Side-chain changes in a nanobody designed against a TRAM domain-containing protein

The target is a TRAM domain-containing protein from Verrucomicrobiales.

Target sequence: MMEIADRIETVAVIRRVLSPRTCHAVLPNGKEVFGTIGKRQPDFPLHEGASVRIRMHVADFSYGEMLEAA

Starting nanobody, numbered sequentially along the chain: QVQLQESGGGLVQPGGSLRLSCAASGFTSSFKAMYWVRQAPGEGREWVSVIEIGDGDTYYADSVKGRFTIARDNVKNTLYLLMDSLKSDDTAVYYCAAVSPDYETRSFVTHWGQGTQVTVSS

Backbone model:
Amino acid sequence: MMEIADRIETVAVIRRVLSPRTCHAVLPNGKEVFGTIGKRQPDFPLHEGASVRIRMHVADFSYGEMLEAA
Amino acid sequence: QVQLQESGGGLVQPGGSLRLSCAASGFTSSFKAMYWVRQAPGEGREWVSVIEIGDGDTYYADSVKGRFTIARDNVKNTLYLLMDSLKSDDTAVYYCAAVSPDYETRSFVTHWGQGTQVTVSS
Repeated sequence: MMEIADRIETVAVIRRVLSPRTCHAVLPNGKEVFGTIGKRQPDFPLHEGASVRIRMHVADFSYGEMLEAA
Repeated sequence: QVQLQESGGGLVQPGGSLRLSCAASGFTSSFKAMYWVRQAPGEGREWVSVIEIGDGDTYYADSVKGRFTIARDNVKNTLYLLMDSLKSDDTAVYYCAAVSPDYETRSFVTHWGQGTQVTVSS
């Protein structure tokens, strides 16, 4: 399995749902990020207080790709 | 021509501590983040911890949170990983990495060190 060397994955808590595919979420260090379900990913439900796995590029922690409900 | 050189690895008993260092040299002014990645034998690379350059925010993988601390000395251009409460699962080669923008490709380039071995064995 090849691992993407410049991405991290962590669990974030949805703070506010913005659309069926977007939200504001909070990382374990308290930082708020913009989360989106990528267009190549299956949809999954978003709701406030839920946990999601989010992938972020190490060069930019302002947004990330939500991968699945956690 | 960026160079990253890790040091501080070694053999330690479970529950022990180590401090890894990564000396950065060359053209370092464009780094957006520096980070640690580890690779256990026969496994893929696993991110450990990241520090953003500028804001100084830190990030930890769940497997190391509360046990490891990432820090950077801006004057010496040196990245540290303080590892406490080491477990056998932490046995791996630890790599230092830095990411900088590549304006020609509108993307990022990652610079890697050569790695330092950490072995946690009873």

All structures and effects described here are computed predictions, and none has been tested experimentally.

The first variant carries Y59N in the binder's CDR2, where the tyrosine lies against target I8, L27, N29 and F61 and hydrogen-bonds to K31. Predicted engagement of the target falls sharply. No reliable complex emerges, probably because the small, polar asparagine cannot cover this largely hydrophobic patch.

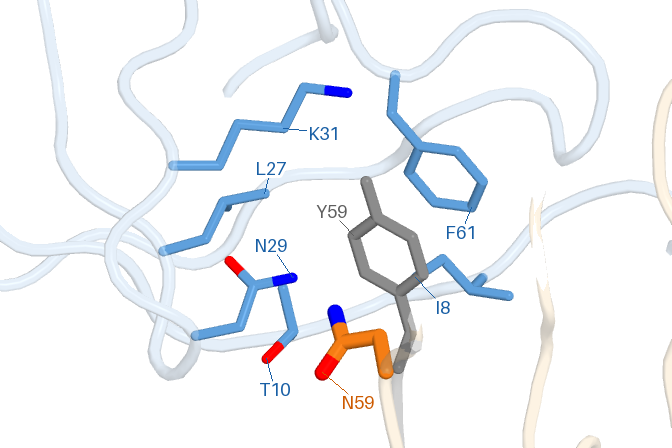
Y59N overlaid on the earlier pose near target I8, L27, N29, K31 and F61, with the old side chain gray, the new one orange and target residues blue. Each close-up shows one of several predicted models, with close polar atoms joined by dashes; the description keeps to bonds found in a majority of the models.

The next variant pairs Y59V, at the same patch, with Y35I in CDR1. Binder Y35 touches target A5 and V58 and hydrogen-bonds to the A5 backbone. In short, binding is likely much worse. The binder cannot be placed with confidence. Both replacements lack tyrosine's reach and hydroxyl, and either could be responsible.

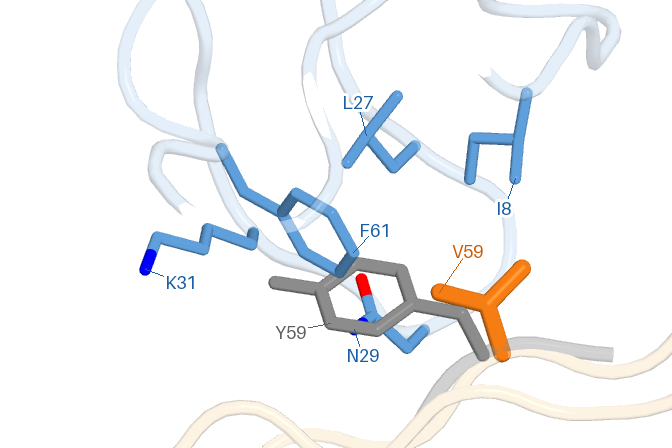
Y59V beside target I8, L27, N29, K31 and F61.

K32F and E52I replace a CDR1 lysine that touches target A59 and a CDR2 glutamate that contacts target F61 and forms a salt bridge with K31. This binder is predicted to be far looser than the start. Its position is uncertain, though two new hydrophobic groups may be poorly matched to the polar atoms nearby.

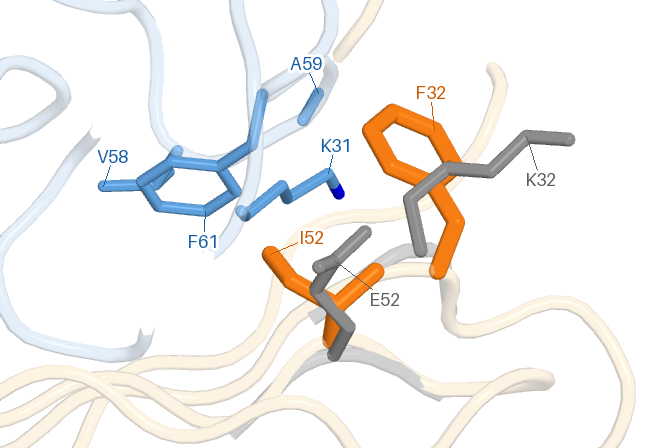
K32F and E52I overlaid on the earlier pose, with target K31, V58, A59 and F61.

V50L alters a CDR2 valine resting on target V58 and F61, while F108M alters a CDR3 ring against target H57 and A59. Modelled engagement wanes. There is no dependable structure to inspect, but the larger leucine may crowd a closely fitted site.

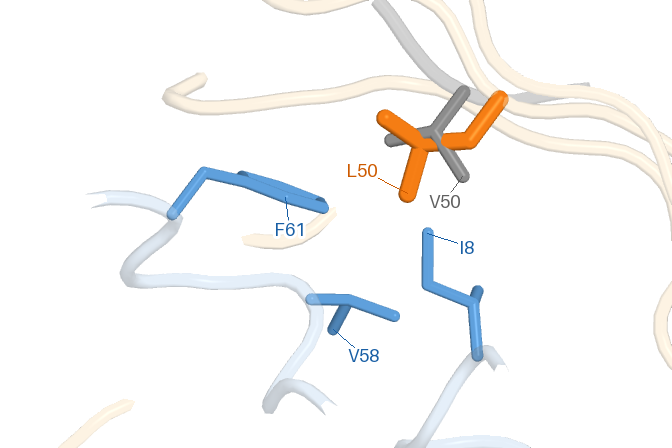
V50L among target I8, V58 and F61.

E52T and F108I change the binder's glutamate paired with target K31 and its ring beside target H57 and A59. The predicted result is essentially no change in binding. Binder T52 still touches target F61, and I108 keeps both of the ring's partners. Target K31 loses that salt bridge and its hydrogen bond to binder Y59 but gains packing from binder D57, suggesting that the charge at position 52 is dispensable. Neither change is kept.

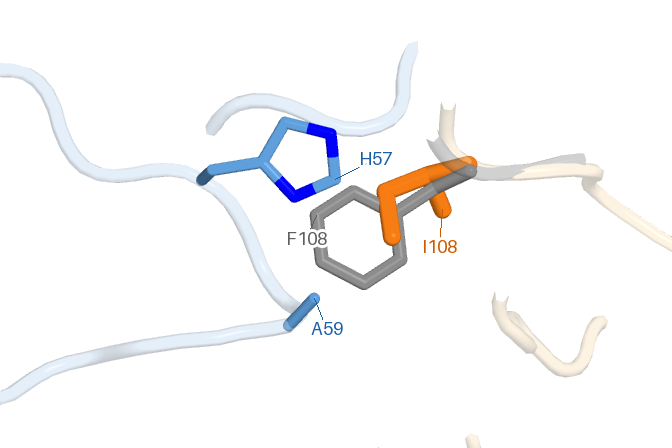
F108I beside target H57 and A59.

F108Y adds a hydroxyl to the same ring at target H57 and A59. The binder is predicted to be tighter than the start and becomes the best design so far. Tyrosine touches the same two residues, so the contacts do not explain the gain.

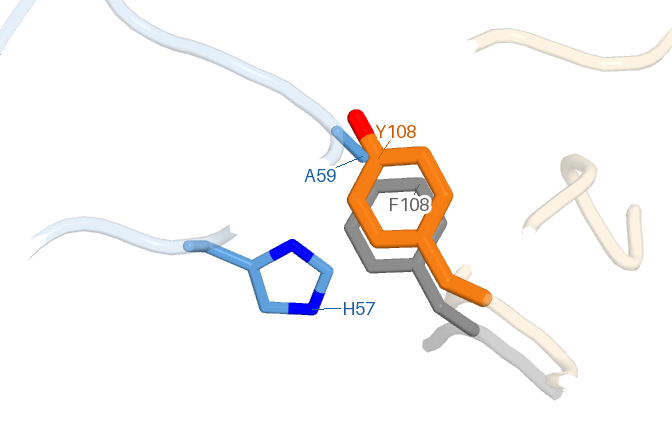
F108Y beside target H57 and A59.

On this background, Y59L replaces a tyrosine now touching target L27, N29 and F61, and T110K replaces a CDR3 threonine that only grazes target D6. Predicted engagement intensifies greatly, and both changes are carried forward. Binder L59 keeps those three partners and adds target I8 and P28, while K110 lies against target D6 and hydrogen-bonds to the I4 backbone. Elsewhere, binder A33 meets target V58 and A59, binder R45 bonds to the target E3 backbone, and binder K32 and V99 leave A59. Leucine plausibly suits the hydrophobic patch and lysine the acidic N-terminal segment, but their contributions cannot be separated.

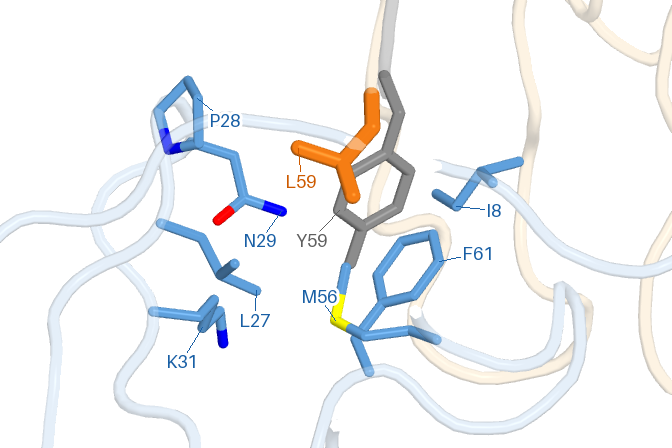
Y59L among target I8, L27, P28, N29 and F61.

Y108P puts proline in place of the tyrosine that contacts target H57 and A59. In brief, worse binding is expected. Proline retains only H57, and binder V50 loses target I8, although binder D55 gains a salt bridge to target K31. Proline's constrained backbone may distort CDR3.

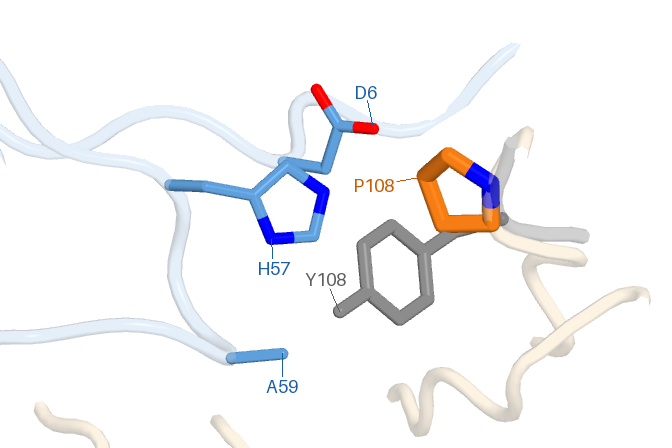
Y108P with target D6, H57 and A59.

Y108M exchanges that tyrosine, again at target H57 and A59, for a flexible side chain. Predicted binding is on par with the best design so far, which retains Y108. Like proline, methionine touches only H57, and the bridge from binder D55 to target K31 appears. Loss of the A59 contact alone therefore seems unlikely to explain the proline result.

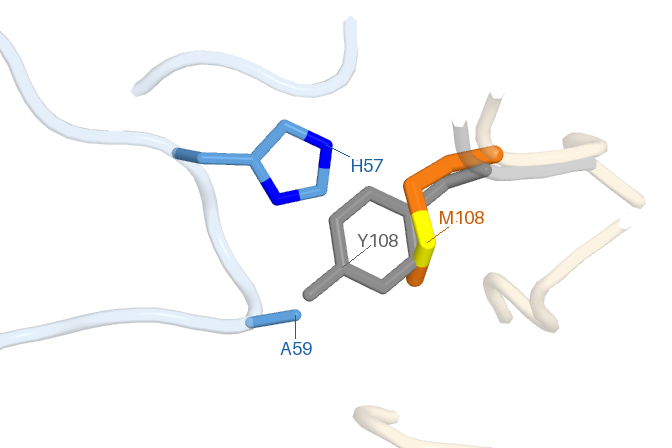
Y108M with target H57 and A59.

V50T and L59H change two CDR2 residues that share target I8 and F61. The valine also touches target V58, and the leucine L27, P28 and N29. Computed engagement drops steeply. No credible binding mode is found, consistent with a cost for burying polar groups in the hydrophobic center of the interface.

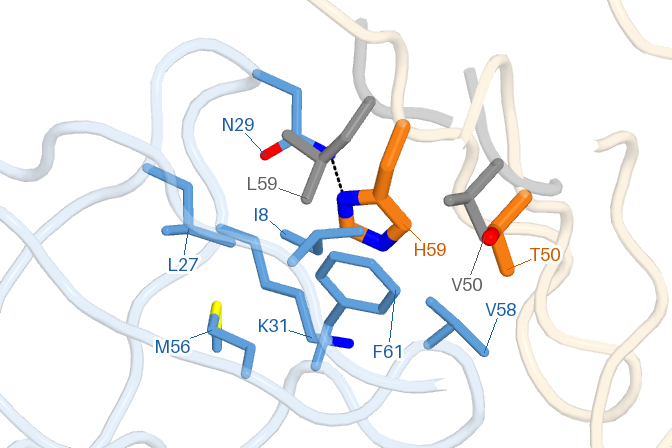
L59H and V50T among target I8, L27, N29, V58 and F61.

D57L replaces a CDR2 aspartate that lies against target K31 and F61 and forms a salt bridge with that lysine. Overall, binding is predicted to be worse. Leucine touches target N29 and F61 but cannot pair with K31, a likely source of the decline. Binder A33 also loses target V58 and A59, and binder W47 loses its bond to the target E9 backbone. New salt bridges from binder D55 and D62 to target K31 and R53, respectively, apparently do not compensate.

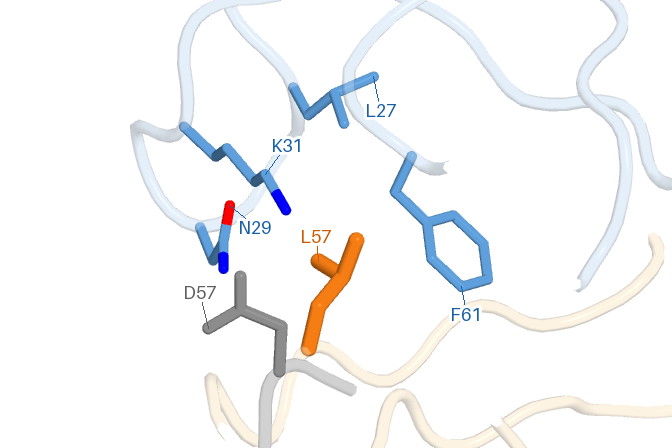
D57L near target L27, N29, K31 and F61.

Y35E and K110Y alter two binder residues that hydrogen-bond to the target backbone, at A5 and I4 respectively, and between them touch A5, D6 and V58. The binder is expected to be far looser than the best design so far. The complex is not reliably modelled. Adding an acid and removing a base near target E3 and D6 may be electrostatically unfavorable.

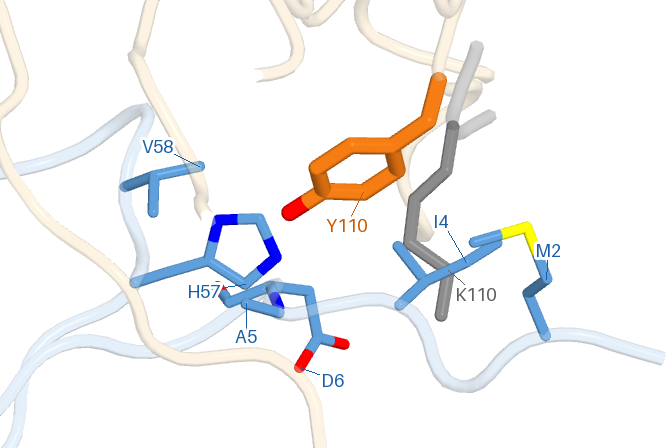
K110Y near target M2, I4, A5 and D6.

V50E changes the valine against target I8, V58 and F61. It comes with E52R, at a glutamate that now touches target A59, D60 and F61 and bonds to the backbone of the latter two. Predicted engagement weakens greatly, leaving no trustworthy pose. A buried charge at binder position 50 is probably costly, and arginine may be too long for position 52.

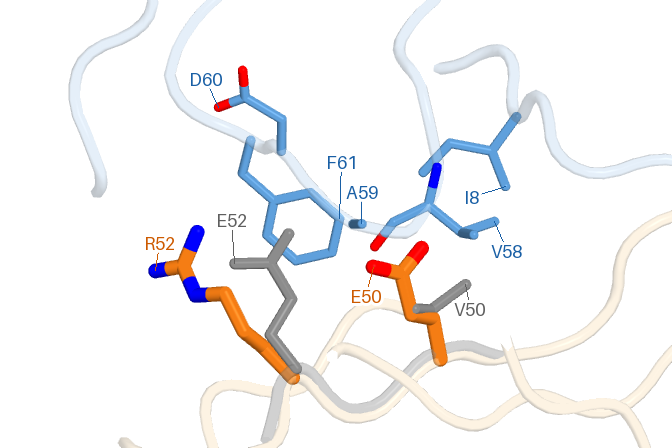
E52R and V50E overlaid on the earlier pose, with target I8, V58, A59, D60 and F61.

Y35R and Y108T replace two binder tyrosines, the first at target A5 and V58 and the second at H57 and A59. The prediction is much worse binding, with no well-defined complex. Every variant that replaces Y35 fares similarly, suggesting that its ring and backbone hydrogen bond matter, although each also carries a second change.

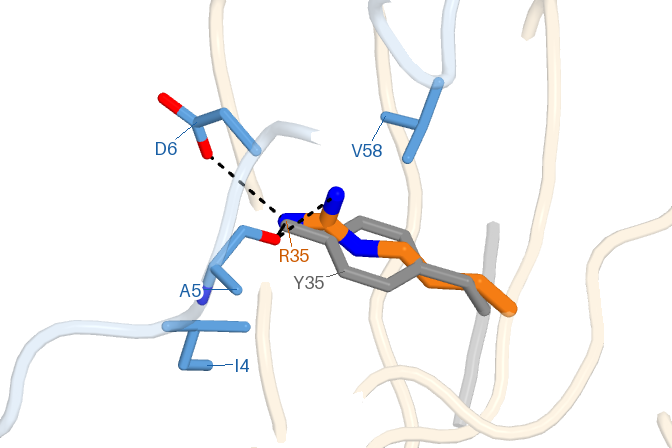
Y35R beside target I4, A5, D6 and V58.

E52Q neutralizes the glutamate facing the target loop from A59 to F61, and Y108F restores phenylalanine beside target H57 and A59. The binder is predicted to be tighter than the best design so far, and both changes are kept. Binder Q52 hydrogen-bonds to the backbone of target V58 and A59 and touches F61. Binder F108 keeps the ring's contacts, while A33 loses target A59. Glutamine may help by donating hydrogen bonds and removing a charge near target D60. The earlier preference for Y108 also points to Q52, but no variant isolates it.

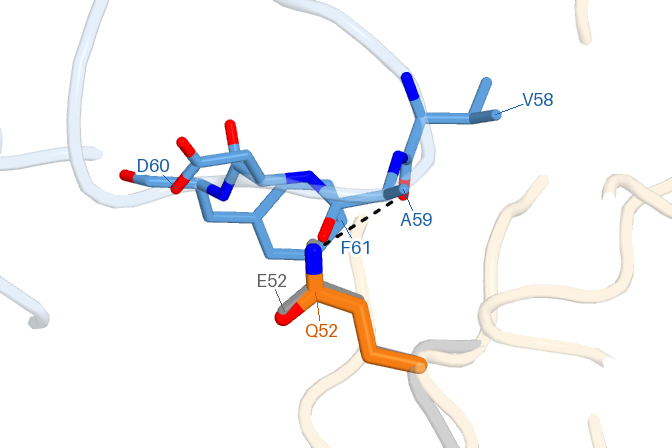
E52Q beside target V58, A59, D60 and F61.

Q52E changes the glutamine bonded to target V58 and A59. Alongside it, K110D changes a lysine that now forms a salt bridge with target E3, touches D6 and bonds to the I4 backbone. Modelled engagement declines sharply. Binder E52 bonds to the backbone of target D60 and F61 again, while D110 loses the E3 and I4 interactions and sits close to the like-charged target D6. Binder Y35 also loses target I4 and its bond to A5. Because glutamate at 52 is tolerated in earlier designs, the charge reversal is the likelier main cause.

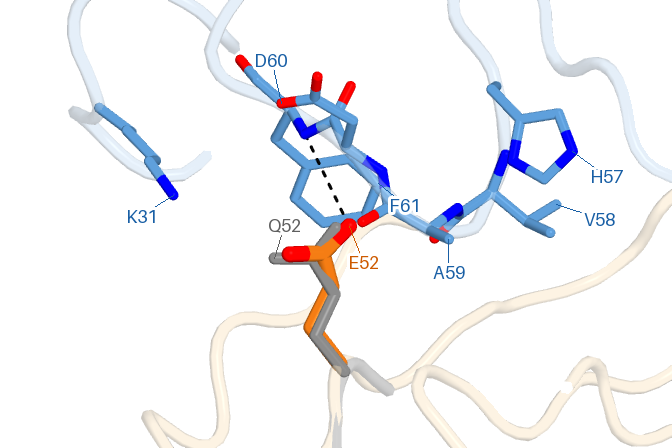
Q52E with target K31, V58, A59, D60 and F61.

The best design overall carries E52Q, Y59L and T110K and is predicted to bind far better than the start, with a confidently modelled interface.

Final sequence: QVQLQESGGGLVQPGGSLRLSCAASGFTSSFKAMYWVRQAPGEGREWVSVIQIGDGDTLYADSVKGRFTIARDNVKNTLYLLMDSLKSDDTAVYYCAAVSPDYETRSFVKHWGQGTQVTVSS

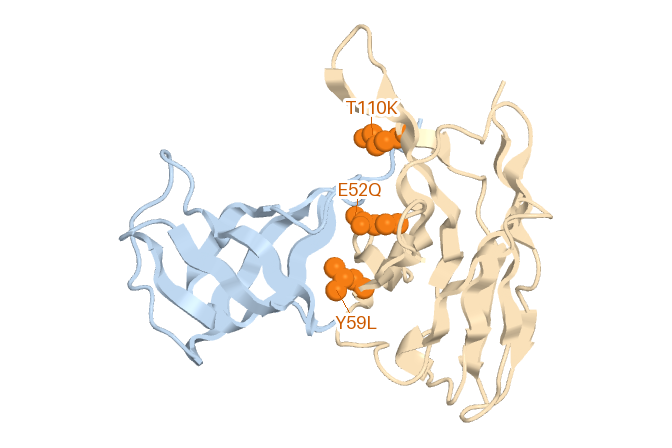
The whole final complex, with the target pale blue, the binder pale orange and side chains that differ from the start as orange spheres.

The predictions favor a binder that covers target I8, L27, V58 and F61 with nonpolar side chains, best supplied here by valine at 50 and leucine at 59. Around that center they favor tyrosine at 35 bonding to the target A5 backbone, aspartate at 57 pairing with target K31, and probably a neutral amide at 52. Along the target's acidic N-terminal segment they favor lysine at 110, supported by binder framework residues V37, R45, Y95 and W112. Position 108 is more permissive, accepting an aromatic ring or a sizeable nonpolar side chain against target H57.

The predictions disfavor polar or charged residues at 50, asparagine or histidine at 59, replacement of Y35, loss of the acid at 57, proline at 108 and negative charge at 110. Of these, only asparagine at 59, leucine at 57 and proline at 108 are tested alone, and the rest are inferred from paired changes.